# Fitting a minibinder to a bacterial glutaredoxin

The starting design is a helical minibinder of 92 residues, modelled with three helices and a C-terminal loop against a bacterial glutaredoxin.

Target sequence: MVTIYTKDYCPYCVQAKNLFTSLGVEFTEVDVTNNPDILMEIVEKTRMRTVPQIFIGDTFLGGYTDVAALHAEGKLLPMLEAK

Starting binder: SPEVEAYVDPIMAELEKRGVLGLSPEEQYKRMVKAFTAVTPKRPIEDPKMVHRVMVRLIERAAAKYGLDAKALRRAYRRHISLFGDDDDDNN

A model of the two together, with the target as the first chain:
């Protein structure tokens, strides 16, 4: 299951959602804009300070840059199917 | 660059329909993202570097066309892509 941690009005979050939608992949969006407990939890876990932050199950894939690279290399869909 | 302008042109057209005059820089930025969101499913931007270039150029063109504060708009853009936007941008 894909989970995307987002903030309101983030263009990279928009493109991450566009990508998974175009691939026919379902995802859960977790909006951290007004959720400081979730925000602190994901920063401690991933050590990233930007959005989006993208997971398959409990596996952190990175931000949009990382997921876009995986897709360009043909690696993204196999990872989704292995879960 | 012609590629960037090709992405920005339809976003500018959508932004004109939504309007930006008489709004705060924060609301202007939100309108820009709404225009971006409405247009980009038709021509997706898969390159993250291009996403940045498109947003920066959109801000520049809109500020020039409508007399907006480009610096304030770029600050709004940075705030909305960072988890800790308010203080991390300036590092005081």
């Amino acid at each position: 299951m894909v989970t995307i941690y987002t903030k309101d009005y983030c263009p990279y979050c928009v493109q991450a959602k566009n990508l998974f939608t175009s691939l026919g992949v379902e995802f859960t969006e977790v909006d951290v804009t007004n959720n400081p407990d979730i925000l602190m939890e994901i920063v401690e876990k991933t050590r990233m300070r930007t959005v989006p932050q993208i997971f398959i199950g409990d596996t952190f894939l990175g931000g949009y840059t990382d997921v876009a690279a995986l897709h360009a290399e043909g690696k993204l869909l196999p990872m989704l199917e292995a879960k | 660059s012609p590629e960037v302008e090709a992405y920005v042109d339809p976003i500018m057209a959508e932004l004109e329909k939504r309007g930006v005059l008489g709004l705060s820089p924060e609301e202007q930025y939100k309108r820009m993202v709404k225009a971006f969101t409405a247009v980009t499913p038709k021509r997706p931007i898969e390159d993250p570097k291009m996403v940045h270039r498109v947003m920066v150029r959109l801000i520049e063109r809109a500020a020039a066309k409508y007399g907006l504060d480009a610096k304030a708009l770029r600050r709004a853009y940075r705030r909305h892509i960072s988890l800790f936007g308010d203080d991390d941008d300036d590092n005081n």

The binder's helix 2 runs past target Tyr9, Pro11, Val14, Gln15 and Asn18. Helix 3 meets target Pro11, Tyr12 and the helix bearing Tyr64. Helix 4 and the loop after it make backbone hydrogen bonds with target Lys7, Arg49 and Val51, and bring binder Leu83 and Phe84 up to target Leu39.

Every structure and binding change here comes from a computer model, with nothing measured at the bench. Each variant is built on and compared with the incumbent, the best design so far. All replacements are in the binder.

## Around the target's Tyr9 and Pro11

Y29L/L83R is predicted to bind far worse, and the starting design stays. Binder Tyr29 lay against target Tyr9 and hydrogen-bonded to its backbone, while Leu83 nestled among target Leu39, Arg49, Thr50 and Val51. The variant cannot be placed reliably, so its contacts are unknown. Losing a hydroxyl at one site or putting charge into a greasy patch at the other could each be responsible.

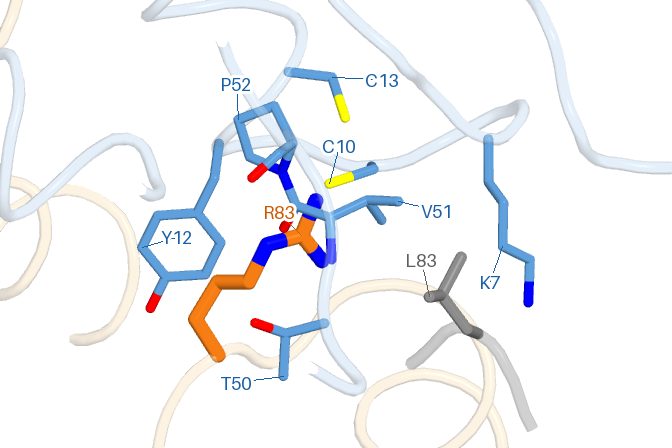
L83R, with the variant laid onto the earlier pose near target Thr50, Val51 and Pro52; the old side chain is gray, the new one orange and target residues blue. Dashes in these pictures mark polar contacts in a single prediction; some don't hold up in repeat predictions, and the text doesn't count them.

With P41A/V51I, predicted affinity rises, and this becomes the incumbent. In helix 3, Ile51 keeps valine's contacts with target Pro11, Tyr12 and Gln15 and also reaches Tyr64. In helix 2, Ala41 only grazes target Asn18, as proline did, though neighboring Thr40 gains a backbone hydrogen bond to that residue. Fuller packing and a relaxed helix end are both plausible explanations.

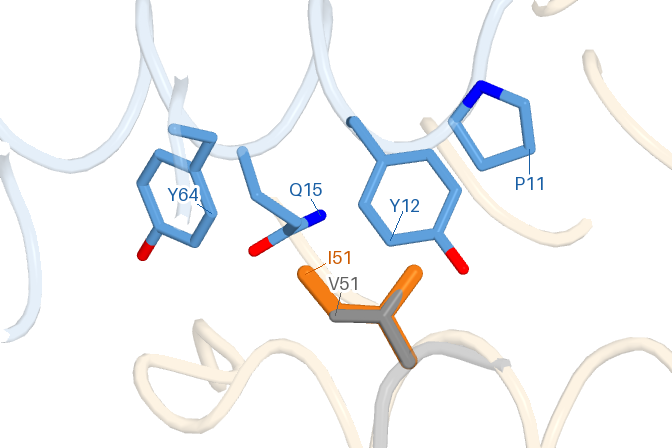
V51I among target Pro11, Tyr12, Gln15 and Tyr64.

E46A/I51L is a poorer predicted binder and is dropped. Loop residue 46 keeps its hydrogen bond to target Tyr64, which is made through the backbone. Leu51, however, loses isoleucine's side-chain contact with that tyrosine. Leucine is the same size but branches farther from the backbone, so shape may matter here, although an effect of Ala46 cannot be excluded.

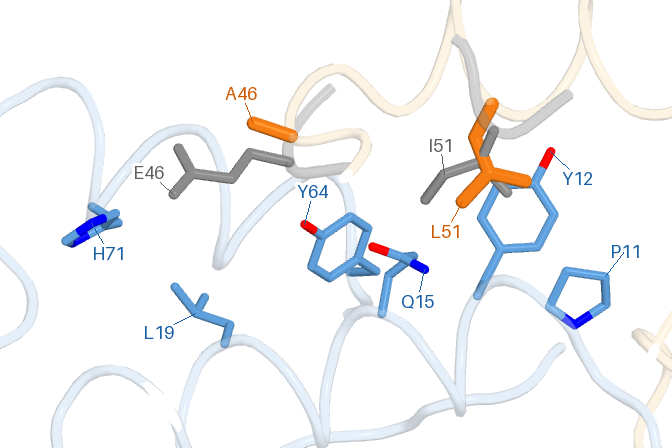
I51L and E46A, with target Pro11, Tyr12, Gln15 and Tyr64.

V33M is predicted to strengthen binding and is carried forward. Valine in helix 2 touched only target Tyr9, whereas methionine extends to Pro11 as well. Binder Lys34 gives up its contact with Tyr9, apparently an affordable loss. A long, flexible, nonpolar side chain seems well suited to spanning the two rings.

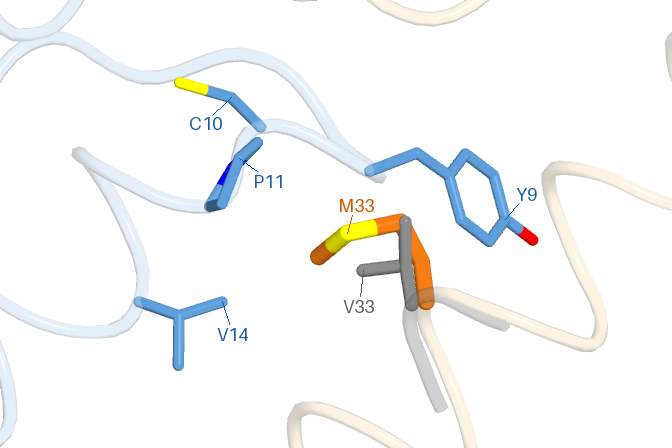
V33M beside target Tyr9 and Pro11.

## The loops and the start of helix 3

S82A/D87Q leaves predicted affinity about level, so the incumbent stands. Ala82 makes the same backbone hydrogen bond to target Lys7 as serine, which suggests the hydroxyl is dispensable. Neither aspartate nor glutamine at 87 settles against the target. Binder Leu83 picks up a contact with target Thr50, without evident benefit.

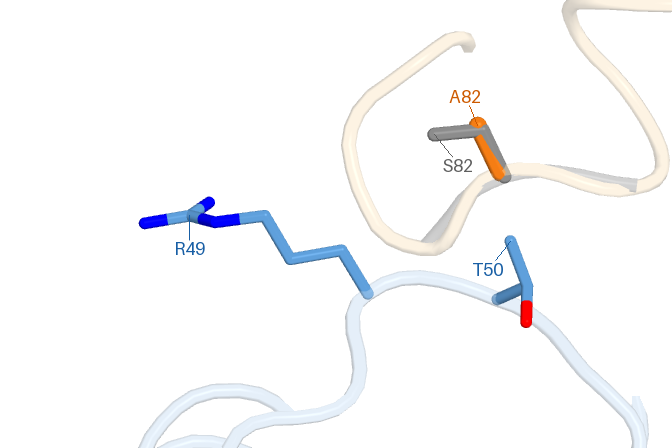
S82A near target Arg49 and Thr50.

Predicted affinity falls sharply with P48L, which is discarded. At the start of helix 3, proline's compact ring sat against target Tyr64, Thr65 and Ala68. Leucine keeps Tyr64 but trades Thr65 and Ala68 for Tyr12, and small contact gains at binder Ile81 and Leu83 do not compensate. Proline probably offers both a close fit and a rigid start to the helix.

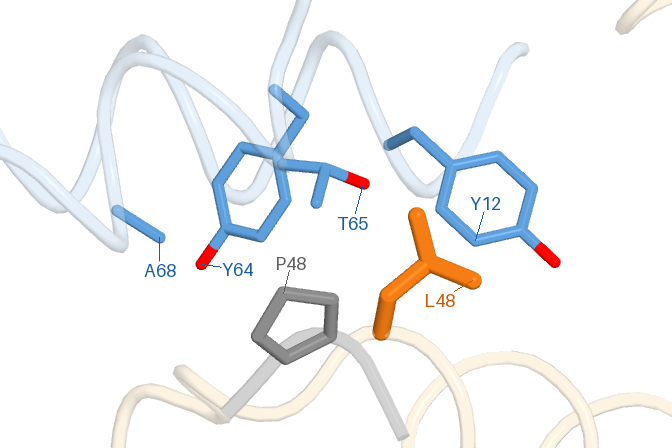
P48L with target Tyr12, Tyr64, Thr65 and Ala68.

K30E/E46R is predicted to be harmless but no improvement, and is not kept. Glu30 in helix 2 leans on target Tyr9 as lysine did. Arg46 retains the backbone bond to target Tyr64, and adds contact with Leu19 and a hydrogen bond to Ser22, while binder Ile81 loses touch with target Cys10. Both sites seem to tolerate reversed charge, unless their effects cancel, and the added contacts bring no net gain.

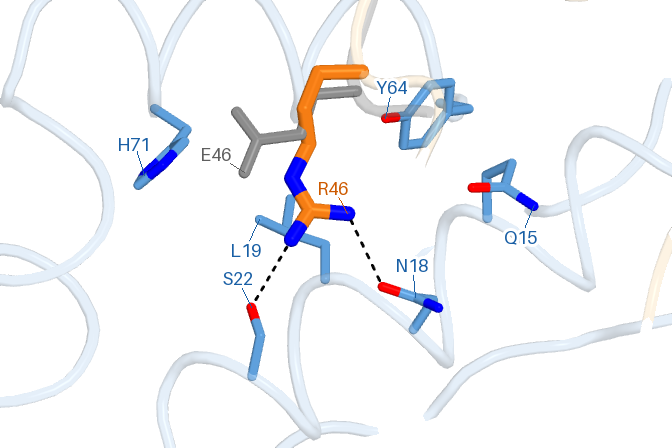
E46R with target Asn18, Leu19, Ser22 and Tyr64.

## Along helix 2 and across to Phe84

Y29S is a much poorer predicted binder and is set aside. Tyrosine rested its ring against target Tyr9 and hydrogen-bonded to that residue's backbone, but serine makes no lasting contact. It also has a hydroxyl, yet is presumably too short to deliver it. This lone replacement also suggests that losing Tyr29 could account for much of the predicted drop with Y29L/L83R.

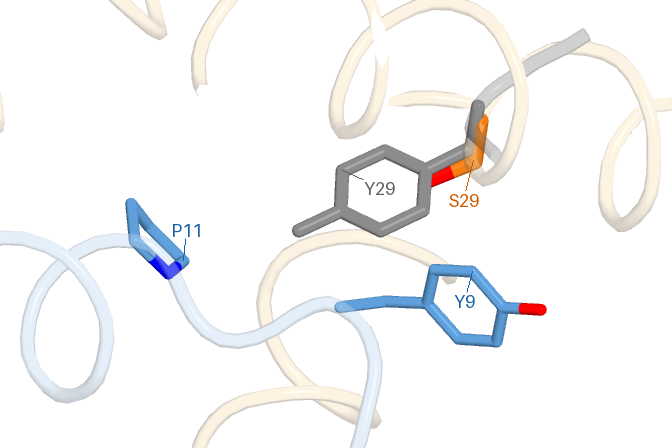
Y29S near target Tyr9 and Pro11.

A41R makes no real difference to predicted binding, and alanine stays. Both side chains merely brush target Asn18. A position that accepts such different sizes and charges probably points mostly into solvent.

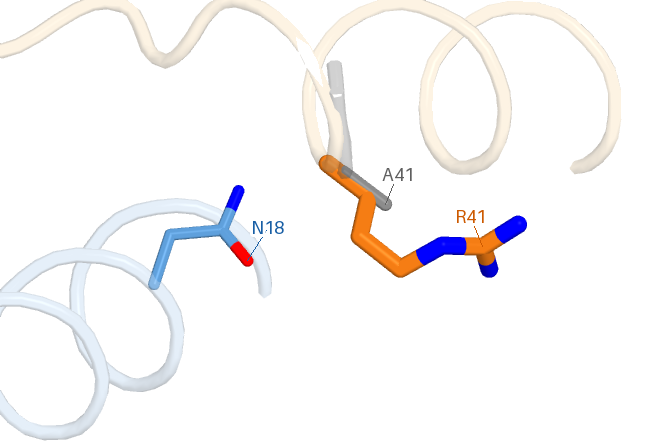
A41R beside target Asn18.

M33R is predicted to be very harmful, so methionine remains. Arginine still touches target Tyr9 and Pro11 and even reaches Val14, but binder Ile51 loses its contact with Pro11. The likely trouble is a charged group crowded into a largely nonpolar site with no salt bridge to pay for it. Length alone does not reproduce what methionine offers.

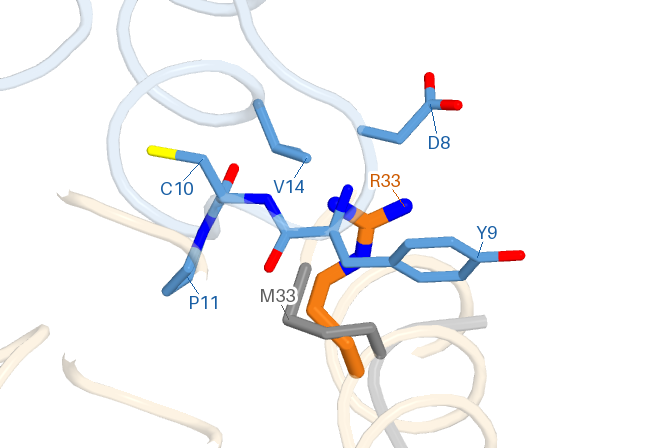
M33R with target Tyr9, Pro11 and Val14.

For F84I, predicted affinity holds roughly steady and the incumbent is unchanged. In the loop after helix 4, phenylalanine covered target Leu39, Met40, Val43 and Arg49. Isoleucine retains only Val43, while binder Leu83 adds target Thr50. The contacts do not explain why so much packing can go at so little cost; this outer patch may simply contribute little.

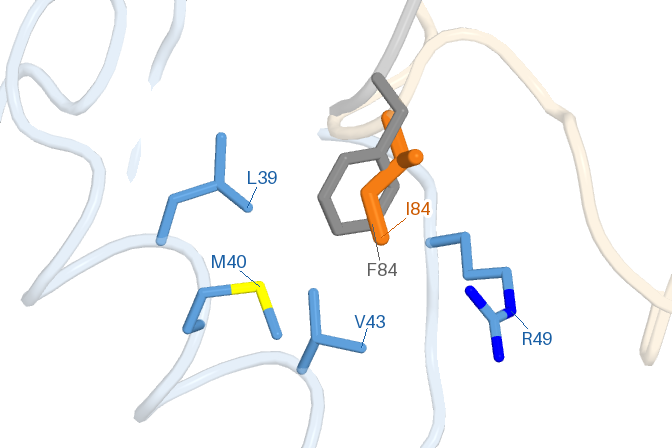
F84I with target Leu39, Met40, Val43 and Arg49.

K30L/F36I is predicted to weaken binding greatly and is not adopted. Leu30 preserves the contact with target Tyr9. Farther along helix 2, Phe36 spread over target Pro11, Val14 and Gln15, whereas isoleucine only skims Gln15. New contacts from binder Thr40, Ile81 and Leu83 do not make up the difference, and Ile81 loses target Cys10. The missing ring is the likelier cause, though neither replacement is tested alone.

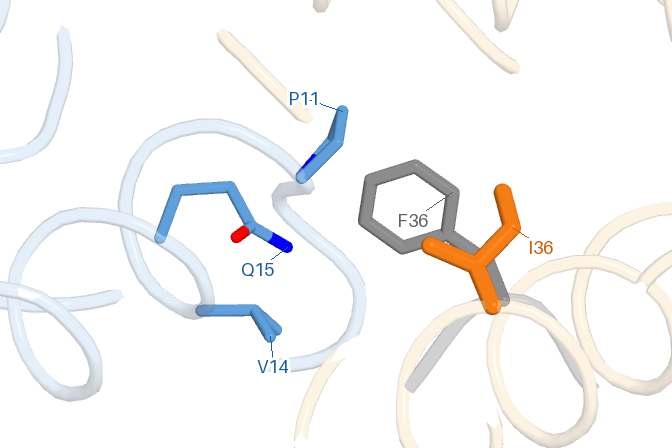
F36I with target Pro11, Val14 and Gln15.

## The C-terminal tail and the central helices

H52K/D87E is predicted to bind better and takes over as the incumbent. Neither replacement does much directly: Lys52 in helix 3 is as marginal to target Tyr12 as histidine was, and Glu87 finds no regular partner on the target. The changes appear elsewhere. Binder Asp86 forms a salt bridge with target Arg49, Asn92 comes to rest on target Tyr12, and Ile81 shifts from target Cys10 to Pro11. The gain may come from a better-seated tail, but cannot be assigned to either replacement.

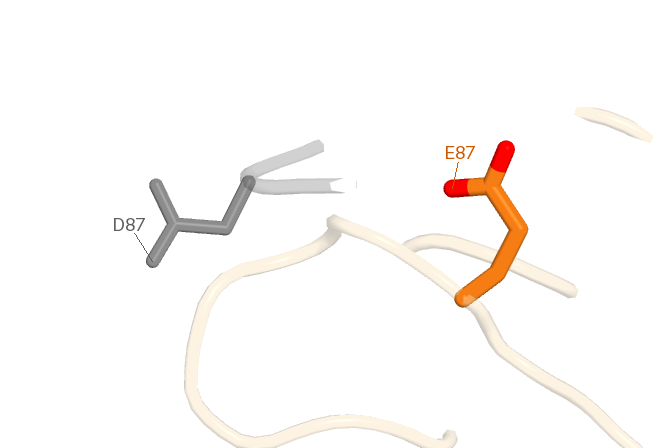
D87E, with the old binder laid onto the new pose and no target residue near enough to be drawn.

I51R/N92R sends predicted affinity steeply down and is abandoned. Ile51 filled the space between target Pro11, Tyr12, Gln15 and Tyr64. Asn92, at the tip of the tail, touched target Tyr12 and Thr50 and hydrogen-bonded to the backbone of target Val51, Tyr64 and Thr65. The model finds no dependable arrangement for the variant. Both sites look too enclosed for a long, charged side chain, and either could be the cause.

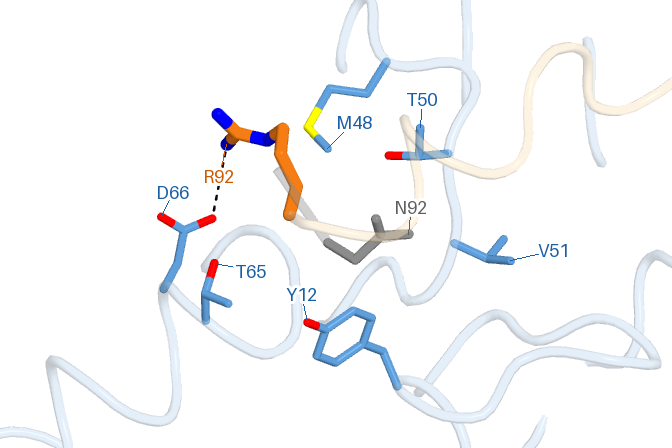
N92R with target Tyr12, Thr50, Val51 and Thr65.

K30Q is predicted to bind about as well as the incumbent, which keeps its lysine. Glutamine maintains the contact with target Tyr9 and adds a hydrogen bond to it. At the exposed side of helix 2, such a bond may do little more than replace one with water.

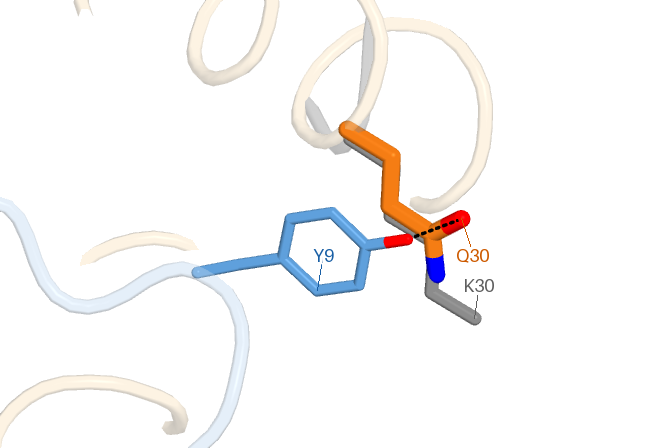
K30Q beside target Tyr9.

M33L/T40D is predicted to bind much worse and is not retained. Leu33 still meets target Tyr9 and Pro11, and Asp40 hydrogen-bonds to target Gln15 and Asn18, the same partners threonine had. Their neighbors fare differently: binder Phe36 loses target Val14 and Gln15, and Thr37 loses Val14, while Lys34 regains Tyr9. Helix 2 seems to sit less snugly, whether because of leucine's branching, aspartate's charge or both.

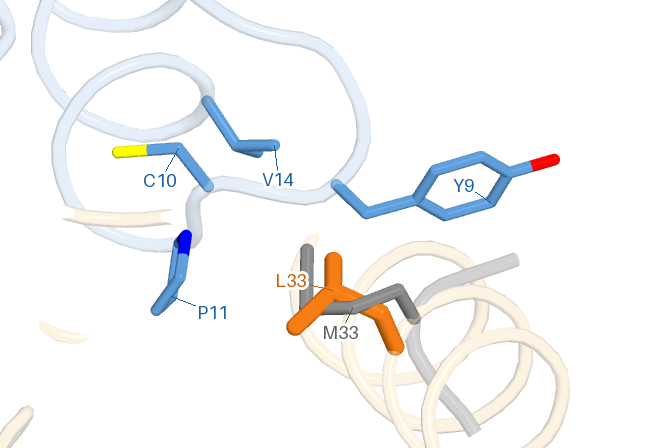
M33L with target Tyr9, Pro11 and Val14.

## What this glutaredoxin wants

The best design overall carries V33M/P41A/V51I/H52K/D87E. It is predicted to bind far better than the start, with a confidently modelled interface.

Final binder: SPEVEAYVDPIMAELEKRGVLGLSPEEQYKRMMKAFTAVTAKRPIEDPKMIKRVMVRLIERAAAKYGLDAKALRRAYRRHISLFGDEDDDNN

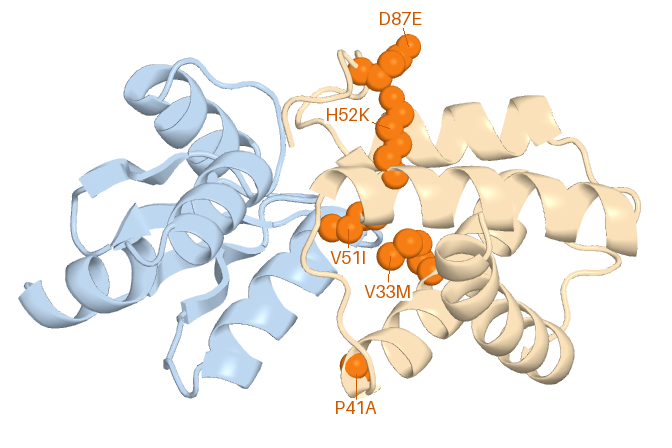
The whole final complex, with the target pale blue, the binder pale orange and side chains that differ from the start as orange spheres.

The predictions favor close, mostly nonpolar packing around the target's Tyr9, Pro11 and Tyr12. Single replacements give the firmest guidance: binder position 29 favors tyrosine's reach and hydrogen bond, 33 a flexible, uncharged methionine, and 48 a compact proline. Paired replacements suggest keeping a broad aromatic ring at 36, isoleucine at 51 and, less certainly, threonine at 40.

In the tail, the favored model has Leu83 against target Leu39 and Val51, Asp86 paired with target Arg49, and a small polar Asn92 beside target Tyr12, though none of these is tested alone. Binder positions 30, 41, 46, 82 and 84 accept the occasional substitute with little predicted change, so extra polar contacts at the rim look like a low priority. Above all, the predictions argue against putting charge into the packed center, shortening the aromatic side chains on helix 2, or replacing the proline that opens helix 3.